# Nanobody substitutions at the surface of YhcF

The binder, a nanobody, covered a mostly helical surface of YhcF, a GntR-family DNA-binding transcriptional regulator from Bacillota. This surface took in a loop near the N terminus, the helix after it, an acidic patch in the middle of the sequence and a helical stretch toward the C terminus.

Target sequence: MIFNDNLPIYIQIMNLIKKRIVIGELKEGDKLPSVRELSTELKVNPNTIQRSYQELEREELVFTQRGMGTFVVENKEIIKDLKKNMASNIVKSFITDMKSLGFNPLEIIELINDSVKEVK

Starting nanobody: QVQLQESGGGLVQPGGSLRLSCAASGRTAGIESMSWFRQAPGKEREFVAVALWSGNRTFYADSVQGRFTVSRDDAKNTVYLQMNSLKPEDTAVYYCAILIQIGLFNYESYWGQGTQVTVSA

Predicted structure:
Amino acid sequence: MIFNDNLPIYIQIMNLIKKRIVIGELKEGDKLPSVRELSTELKVNPNTIQRSYQELEREELVFTQRGMGTFVVENKEIIKDLKKNMASNIVKSFITDMKSLGFNPLEIIELINDSVKEVK
Amino acid sequence: QVQLQESGGGLVQPGGSLRLSCAASGRTAGIESMSWFRQAPGKEREFVAVALWSGNRTFYADSVQGRFTVSRDDAKNTVYLQMNSLKPEDTAVYYCAILIQIGLFNYESYWGQGTQVTVSA
């Protein structure tokens, strides 16, 4: 994994875990990789992984059971809100680009409606 | 496609305060974060503070925790850095950076030109 220069590495690791949850790679109740396992996978200091897991727990996205590991919370509303937040930026980027092509808000909505019907 | 305009730098005495601002213009939809970094002469650029757009979370480097506060004005796509209790070791060029999400896994980053902060008697 290549890290961006404009965010601390521990924040980027938090975002990686959030994405794995949103796309279903890590499901509700799943155990996260151990600090050592993820440190090896990402080639990042174990303390940085530990910081990331602590911050995810503060955000109530994961919880730690002593001696057992760190797990994804079993809370559908929290996971639903996480998905919505990630989608929001993508939607804003899409709408901005459509406006640059000359579409007005009603035309954008119609385009989305037509395109959604084509998805199987 | 994004331009960042920093302002608010200058010369200040130890213990003083400054407020930096960074305004983003151009294609700014989808902001993930706006950050402050600094680079002192002969040193590598280091993280100072970040405002995340999702969840309104802020994070700080240990060296500035409790002294600096980052805030944002969403209507203006602007982030501010309130710097209090300034020390000579805070002397640096302060850079603004923005991270914009353009796809599920795709981001673009942009940097400002920097503003000089000098803390000396």
């Amino acid at each position: 994994m290549i890290f961006n220069d404009n965010l601390p590495i521990y924040i980027q690791i938090m975002n990686l875990i959030k994405k794995r949850i949103v796309i279903g790679e890590l499901k509700e109740g799943d155990k996260l990789p151990s600090v050592r396992e993820l440190s090896t996978e990402l080639k990042v200091n174990p303390n940085t992984i530990q910081r990331s897991y602590q911050e995810l727990e503060r955000e109530e996205l994961v919880f730690t059971q002593r001696g057992m590991g760190t797990f994804v919370v079993e809370n559908k509303e929290i996971i639903k809100d996480l998905k919505k937040n990630m989608a929001s930026n993508i939607v804003k980027s899409f709408i901005t680009d459509m406006k640059s092509l000359g579409f007005n808000p009603l035309e954008i909505i119609e385009l989305i409606n037509d395109s959604v019907k084509e998805v199987k | 496609q994004v331009q960042l305009q920093e302002s608010g730098g200058g010369l200040v005495q130890p213990g003083g305060s400054l407020r930096l601002s960074c305004a983003a213009s151009g294609r700014t939809a989808g902001i993930e974060s706006m950050s402050w970094f600094r680079q002192a002469p002969g040193k590598e650029r280091e993280f100072v503070a970040v405002a995340l757009w999702s969840g309104n979370r802020t994070f700080y480097a240990d060296s500035v925790q409790g002294r600096f506060t980052v805030s944002r004005d969403d209507a203006k796509n602007t982030v501010y850095l309130q710097m209090n209790s300034l020390k000579p070791e805070d002397t640096a060029v302060y850079y603004c950076a923005i991270l914009i999400q353009i796809g599920l896994f795709n981001y673009e980053s942009y940097w400002g030109q920097g503003t000089q902060v000098t803390v000396s008697a």

All structures and binding outcomes here were computed, and none was measured. Residues are numbered sequentially along each chain, without an antibody numbering scheme. Each mutant was made from, and compared with, the best design up to that point, called the template.

## 1. G30S

After G30S, the predicted affinity for the target was about the same. Gly30 in CDR1 had only grazed target Asn89, Lys92 and Ser93, whereas serine rested against Asn89 and Ser93. Binder Arg27 replaced Ala29 against target Thr96, and binder Tyr107 lost its hydrogen bond to target Lys19. A small side chain apparently fitted without net benefit, and glycine was retained.

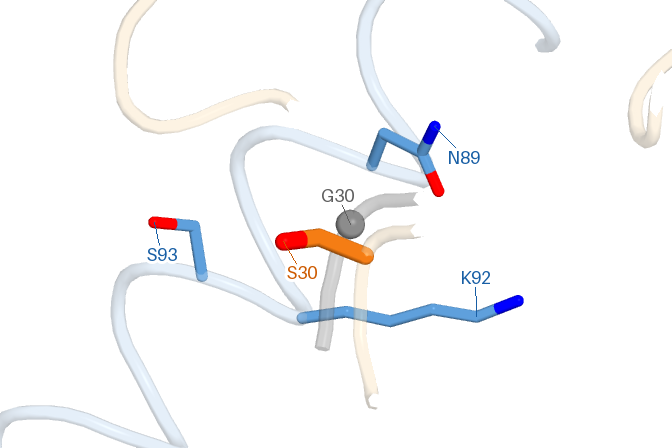
G30S beside target Asn89, Lys92 and Ser93, with the old residue in gray, the new one in orange and the target's residues in blue. Here and below, any dashes link polar atoms that lie close in one sampled model; the text follows the consensus of the predictions, so the two can differ.

## 2. V50I

V50I was predicted to strongly disfavor complex formation. Val50 in CDR2 had lain against target Leu7, while the longer isoleucine met target Ile11 instead. Hydrogen bonds from binder Ser35 to the target Asn6 backbone and from binder Tyr107 to target Lys19 disappeared, although binder Ser109 gained one to Asn6. The extra carbon may have shifted the binder against the target's N-terminal loop. The template kept valine.

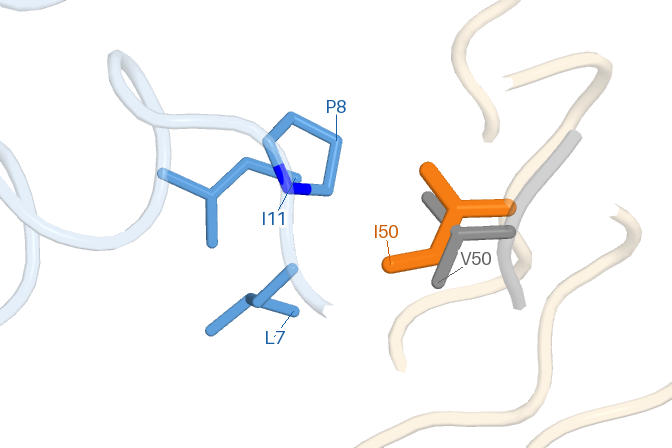
V50I with target Leu7, Pro8 and Ile11.

## 3. S35T

Taken alone, the S35T mutant was expected to bind less tightly than the template. At this CDR1 position, threonine preserved serine's hydrogen bond to the backbone of target Asn6, but binder Val50 lost contact with target Leu7. The added methyl group probably disturbed the neighboring packing even though the hydroxyl still found its partner. Serine stayed.

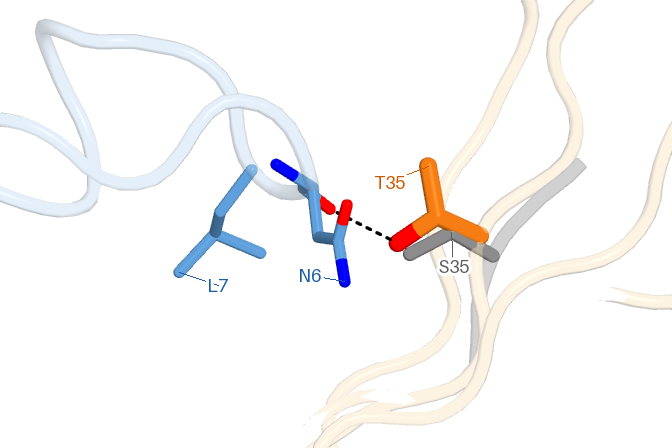
S35T next to target Asn6 and Leu7.

## 4. F105W

Adding F105W to the binder made predicted binding tighter. Both the old and the new aromatic ring in CDR3 leaned on target Lys19, and no contacts changed elsewhere. Lysine has a long hydrocarbon stem beneath its charge, which the broader tryptophan ring may have covered more fully. This mutant became the template.

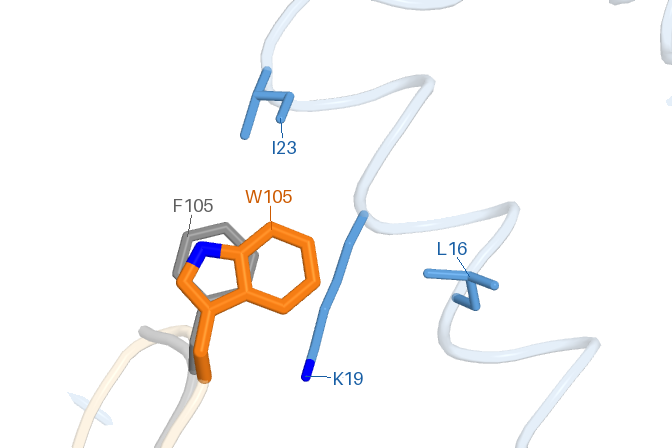
F105W among target Leu16, Lys19 and Ile23.

## 5. S54T

For S54T, the computed affinity was improved. Ser54 in CDR2 had scarcely reached target Asn85, whereas threonine settled against it, with the other contacts unchanged. Threonine keeps the hydroxyl and adds a methyl group, which plausibly filled a small gap. S54T was carried forward alongside F105W.

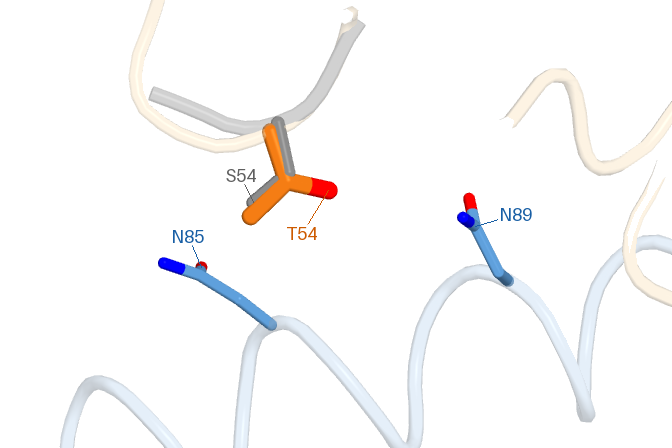
S54T near target Asn85 and Asn89.

## 6. L99V

After L99V, the predicted affinity was much lower. Leu99 in CDR3 had brushed target Asn4, Asn6 and Leu7, while valine kept only a faint contact with Asn6. Binder Ser109 gained a hydrogen bond to that same asparagine. Such light contacts did not readily explain so large a loss, though leucine may have filled space or supported the shape of CDR3. The substitution was dropped.

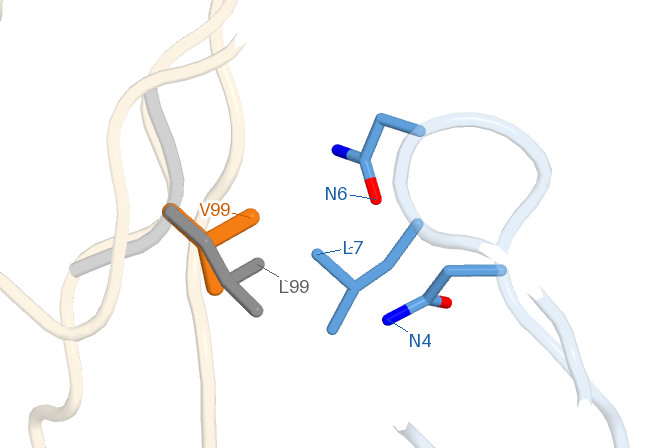
L99V with target Asn4, Asn6 and Leu7.

## 7. Q101D

Q101D was predicted to weigh heavily against complex formation. Gln101 in CDR3 had lain along target Asn89 and hydrogen-bonded to it, while its backbone bonded to target Ser93. The mutant could not be placed reliably on the target, so its contacts were unknown. Aspartate is both shorter and negatively charged, and either property could have contributed. Glutamine was retained.

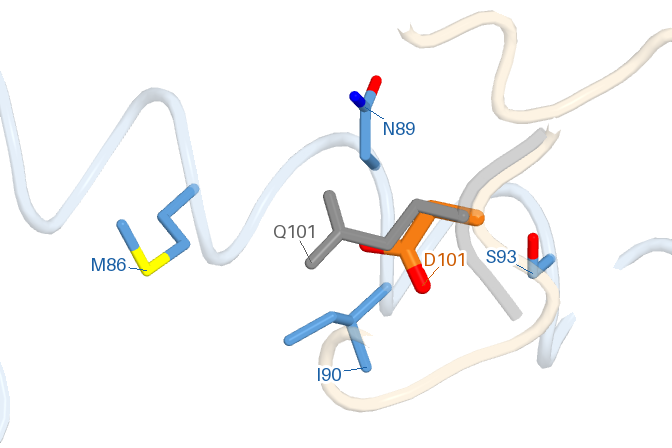
Q101D laid onto the template's pose, with target Met86, Asn89, Ile90 and Ser93.

## 8. F59I

The F59I mutant was expected to bind far less tightly than the template. Phe59 in CDR2 had spread across target Tyr10, Ile11, Met14 and Glu55, but isoleucine reached only Ile11. A new contact between binder Gln101 and target Ile90 did not make up the difference. The site seemed to need the breadth of a flat ring as well as hydrophobicity, and phenylalanine stayed.

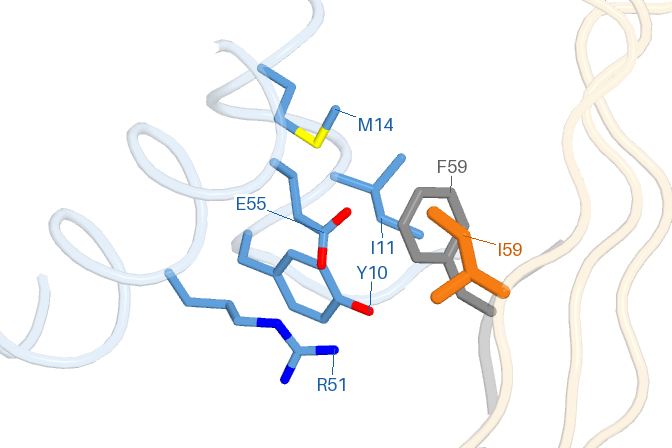
F59I among target Tyr10, Ile11, Met14, Arg51 and Glu55.

## 9. Q101E

Introducing Q101E made modelled binding weaker. Glutamate kept glutamine's contact with target Asn89 and its backbone bond to target Ser93, but lost the hydrogen bond to Asn89. Binder Leu104 and Tyr107 also let go of target Lys19, while binder Trp105 gained contact with target Met86. Since the two side chains are similar in shape, the added charge or missing amide donor was the likely cause. The template was unchanged.

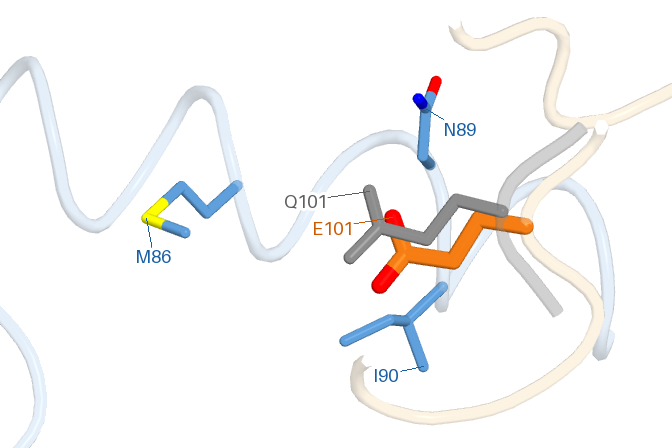
Q101E beside target Met86, Asn89 and Ile90.

## 10. L104A

For L104A, the computed affinity was compromised. Leu104 in CDR3 had nestled against target Met86 and Ile90, with its backbone hydrogen-bonded to target Lys19. Alanine merely skimmed Ile90. Binder Gln101 and Trp105 picked up contacts with this hydrophobic patch, but binder Leu52 lost target Ile11 and binder Tyr107 lost target Lys19. Leucine's bulk probably helped anchor the loop, and it was kept.

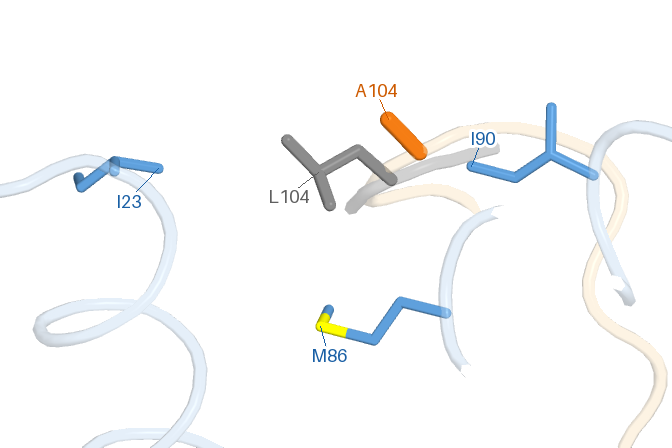
L104A with target Ile23, Met86 and Ile90.

## 11. G30F

After G30F, the predicted affinity fell sharply. Where glycine had made only glancing contacts, the ring pressed against target Ile90 and Ser93, and binder Leu99 gained contact with target Asn4. However, binder Arg27 lost its salt bridge to target Asp97 and its bond to the Ser93 backbone, and binder Ala29 left target Lys92. Making room for the ring may have pushed this part of CDR1 off the helix. The mutant was set aside.

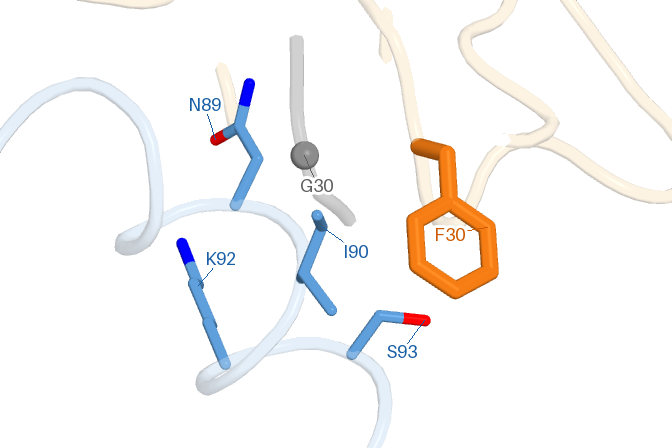
G30F with target Asn89, Ile90, Lys92 and Ser93.

## 12. R57Q

R57Q was predicted to leave complex formation essentially unaffected. Arg57 in CDR2 had formed salt bridges with target Glu55 and Glu59. Glutamine gave these up but still lay against Glu59. Exposed charge pairs often contribute little because water solvates the separated charges well, which may have been the case here. The template kept arginine.

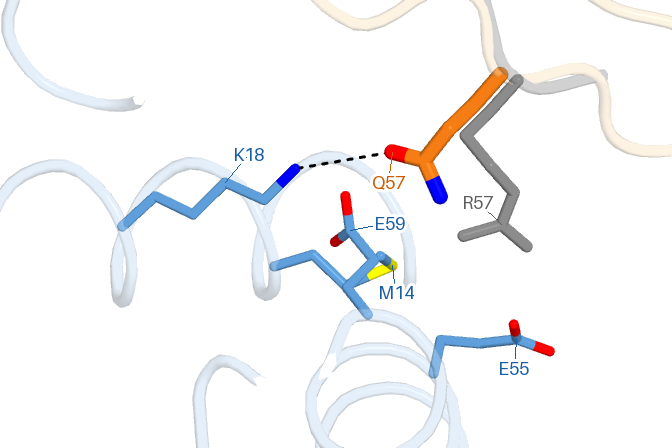
R57Q near target Met14, Lys18, Glu55 and Glu59.

## 13. Y107F

Taken alone, the Y107F mutant was expected to hold the target less tightly than the template did. Tyr107 in CDR3 had both touched and hydrogen-bonded to target Lys19, whereas phenylalanine found no consistent partner. The backbone bond from binder Leu104 to that lysine also went, although binder Trp105 gained contact with target Met86. The hydroxyl appeared to help organize CDR3 around the lysine, and tyrosine stayed.

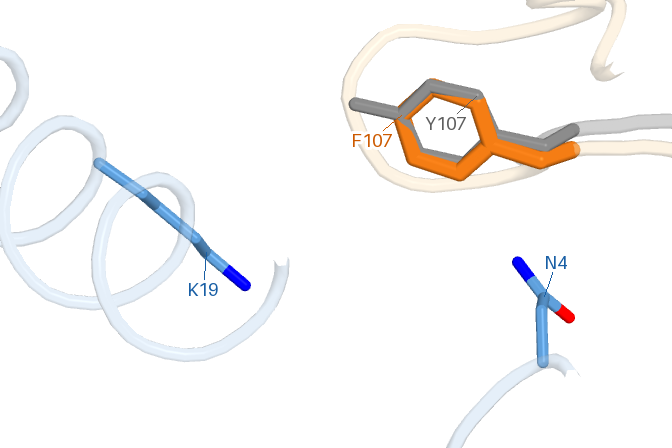
Y107F with target Asn4 and Lys19.

## 14. V50I

Adding V50I to the template that now carried F105W and S54T made predicted binding much weaker. Valine had lightly touched target Leu7 and Ile11, and isoleucine sat more firmly on Ile11. As before, binder Ser35 lost its bond to the target Asn6 backbone while binder Ser109 gained one to that residue. Binder Leu52 also lost target Ile11, and binder Leu104 its bond to target Lys19. The repeated rearrangement suggested little spare room here, and valine was again retained.

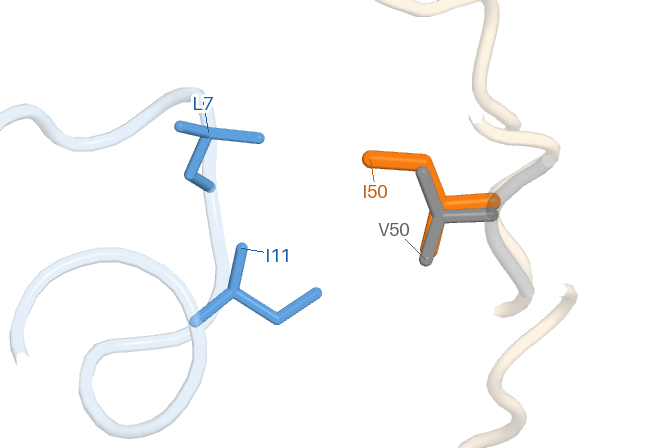
V50I beside target Leu7 and Ile11.

## 15. G30Y

For G30Y, the computed affinity was severely compromised. Tyrosine rested on target Ser93, which glycine had only grazed. Binder Arg27 lost its bond to the backbone of that serine, binder Ala29 parted from target Lys92, and binder Glu32 lost its hydrogen bond to target Asn89. As with phenylalanine, a large ring seemed to displace its CDR1 neighbors. Glycine remained.

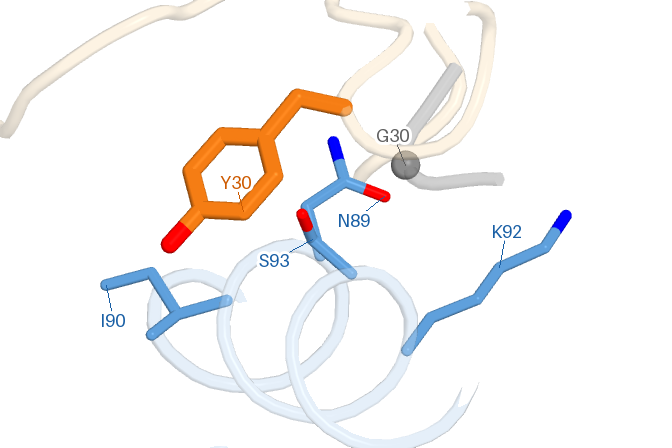
G30Y among target Asn89, Ile90, Lys92 and Ser93.

## 16. L52M

After L52M, the predicted affinity for the target was higher. Leucine and methionine at this CDR2 position both lay against target Ile11, so the contacts alone did not explain the gain. The unbranched, more flexible methionine may have followed the target's surface more closely. This mutant became the template.

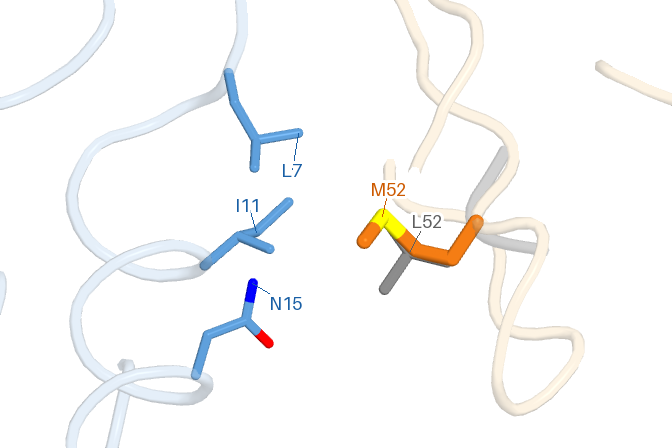
L52M with target Leu7, Ile11 and Asn15.

## 17. L104P

L104P was predicted to greatly hinder complex formation. Proline kept leucine's contact with target Ile90 but lost Met86 and the backbone bond to Lys19. Binder Glu32, Tyr107 and Trp111 lost interactions with target Asn15, Lys19 and Asp5, respectively. In exchange, binder Gln101 bonded to target Asn89 and binder Trp105 reached target Ile23. Proline's short reach and constrained backbone probably reshaped CDR3, and the substitution was not kept.

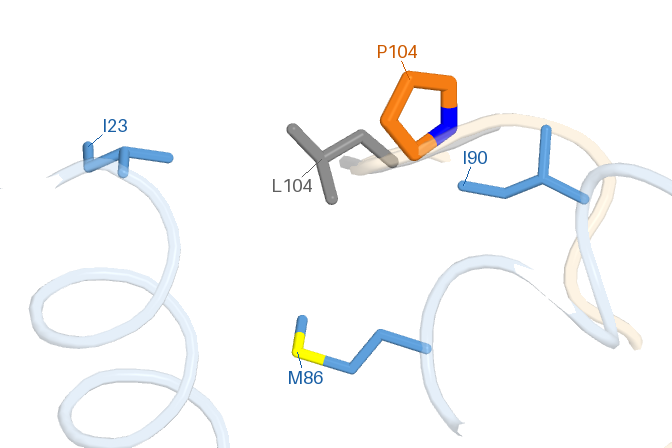
L104P beside target Ile23, Met86 and Ile90.

## 18. Q101N

The Q101N mutant was expected to bind much less tightly than the template. Asparagine preserved the backbone bond to target Ser93 but no longer lay against target Asn89. Binder Leu104 lost target Lys19 and Met86, with binder Trp105 picking up the latter, and binder Glu32 lost its bond to target Asn15. Because the amide was retained, the result pointed to side-chain length, consistent with aspartate having cost more than glutamate. Glutamine stayed.

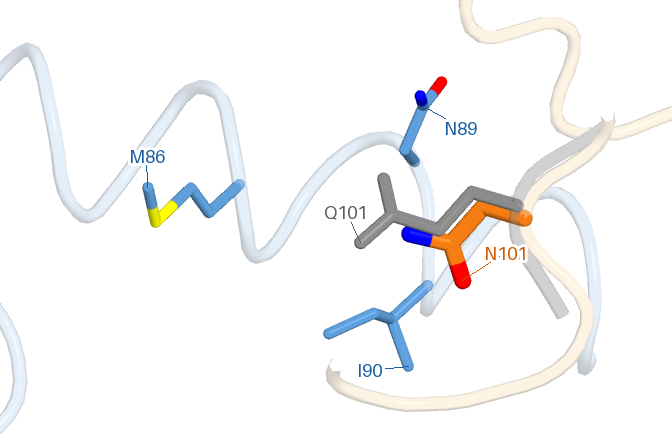
Q101N with target Met86, Asn89 and Ile90.

## The resulting design

The best design carried L52M, S54T and F105W. It was predicted to bind far better than the starting nanobody, and its interface was modelled with confidence.

Final nanobody: QVQLQESGGGLVQPGGSLRLSCAASGRTAGIESMSWFRQAPGKEREFVAVAMWTGNRTFYADSVQGRFTVSRDDAKNTVYLQMNSLKPEDTAVYYCAILIQIGLWNYESYWGQGTQVTVSA

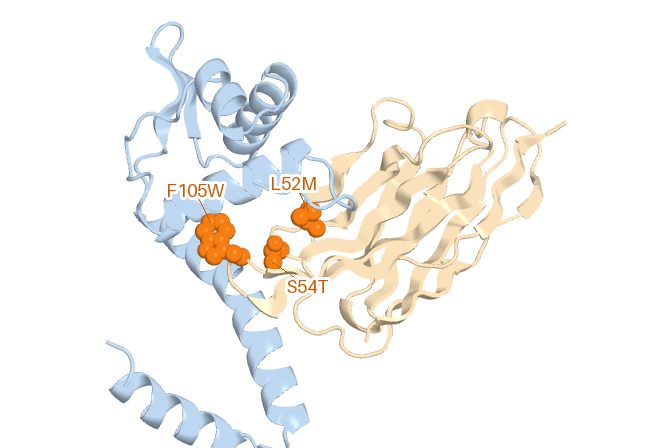
The whole final complex, with the target in pale blue, the binder in pale orange and the side chains changed by L52M, S54T and F105W as orange spheres.

## What this target wanted from a binder

In CDR3, the predictions favored a full-length neutral glutamine at 101 against target Asn89, and leucine at 104 on target Met86 and Ile90. Around target Lys19 they favored tryptophan at binder position 105 and the tyrosine hydroxyl at 107. In CDR2, the preferred residues were a broad phenylalanine at 59 and a flexible methionine at 52 around target Ile11, with threonine at 54 near target Asn85. The charge of binder Arg57 appeared dispensable.

Beside the target's N-terminal loop, the predictions favored keeping binder Ser35, Val50 and Leu99, where a difference of one carbon was costly. Binder position 30 was best left small, as glycine or serine, probably so that its CDR1 neighbors could reach the target's helix.

The changes to avoid, on these predictions, were aromatic rings at binder position 30, extra bulk at 35 or 50, smaller side chains at 59 or 99, shorter or acidic ones at 101, alanine or proline at 104, and loss of the hydroxyl at 107. The predicted gains all came from conservative substitutions that adjusted the fit of a side chain while sparing the contacts around it.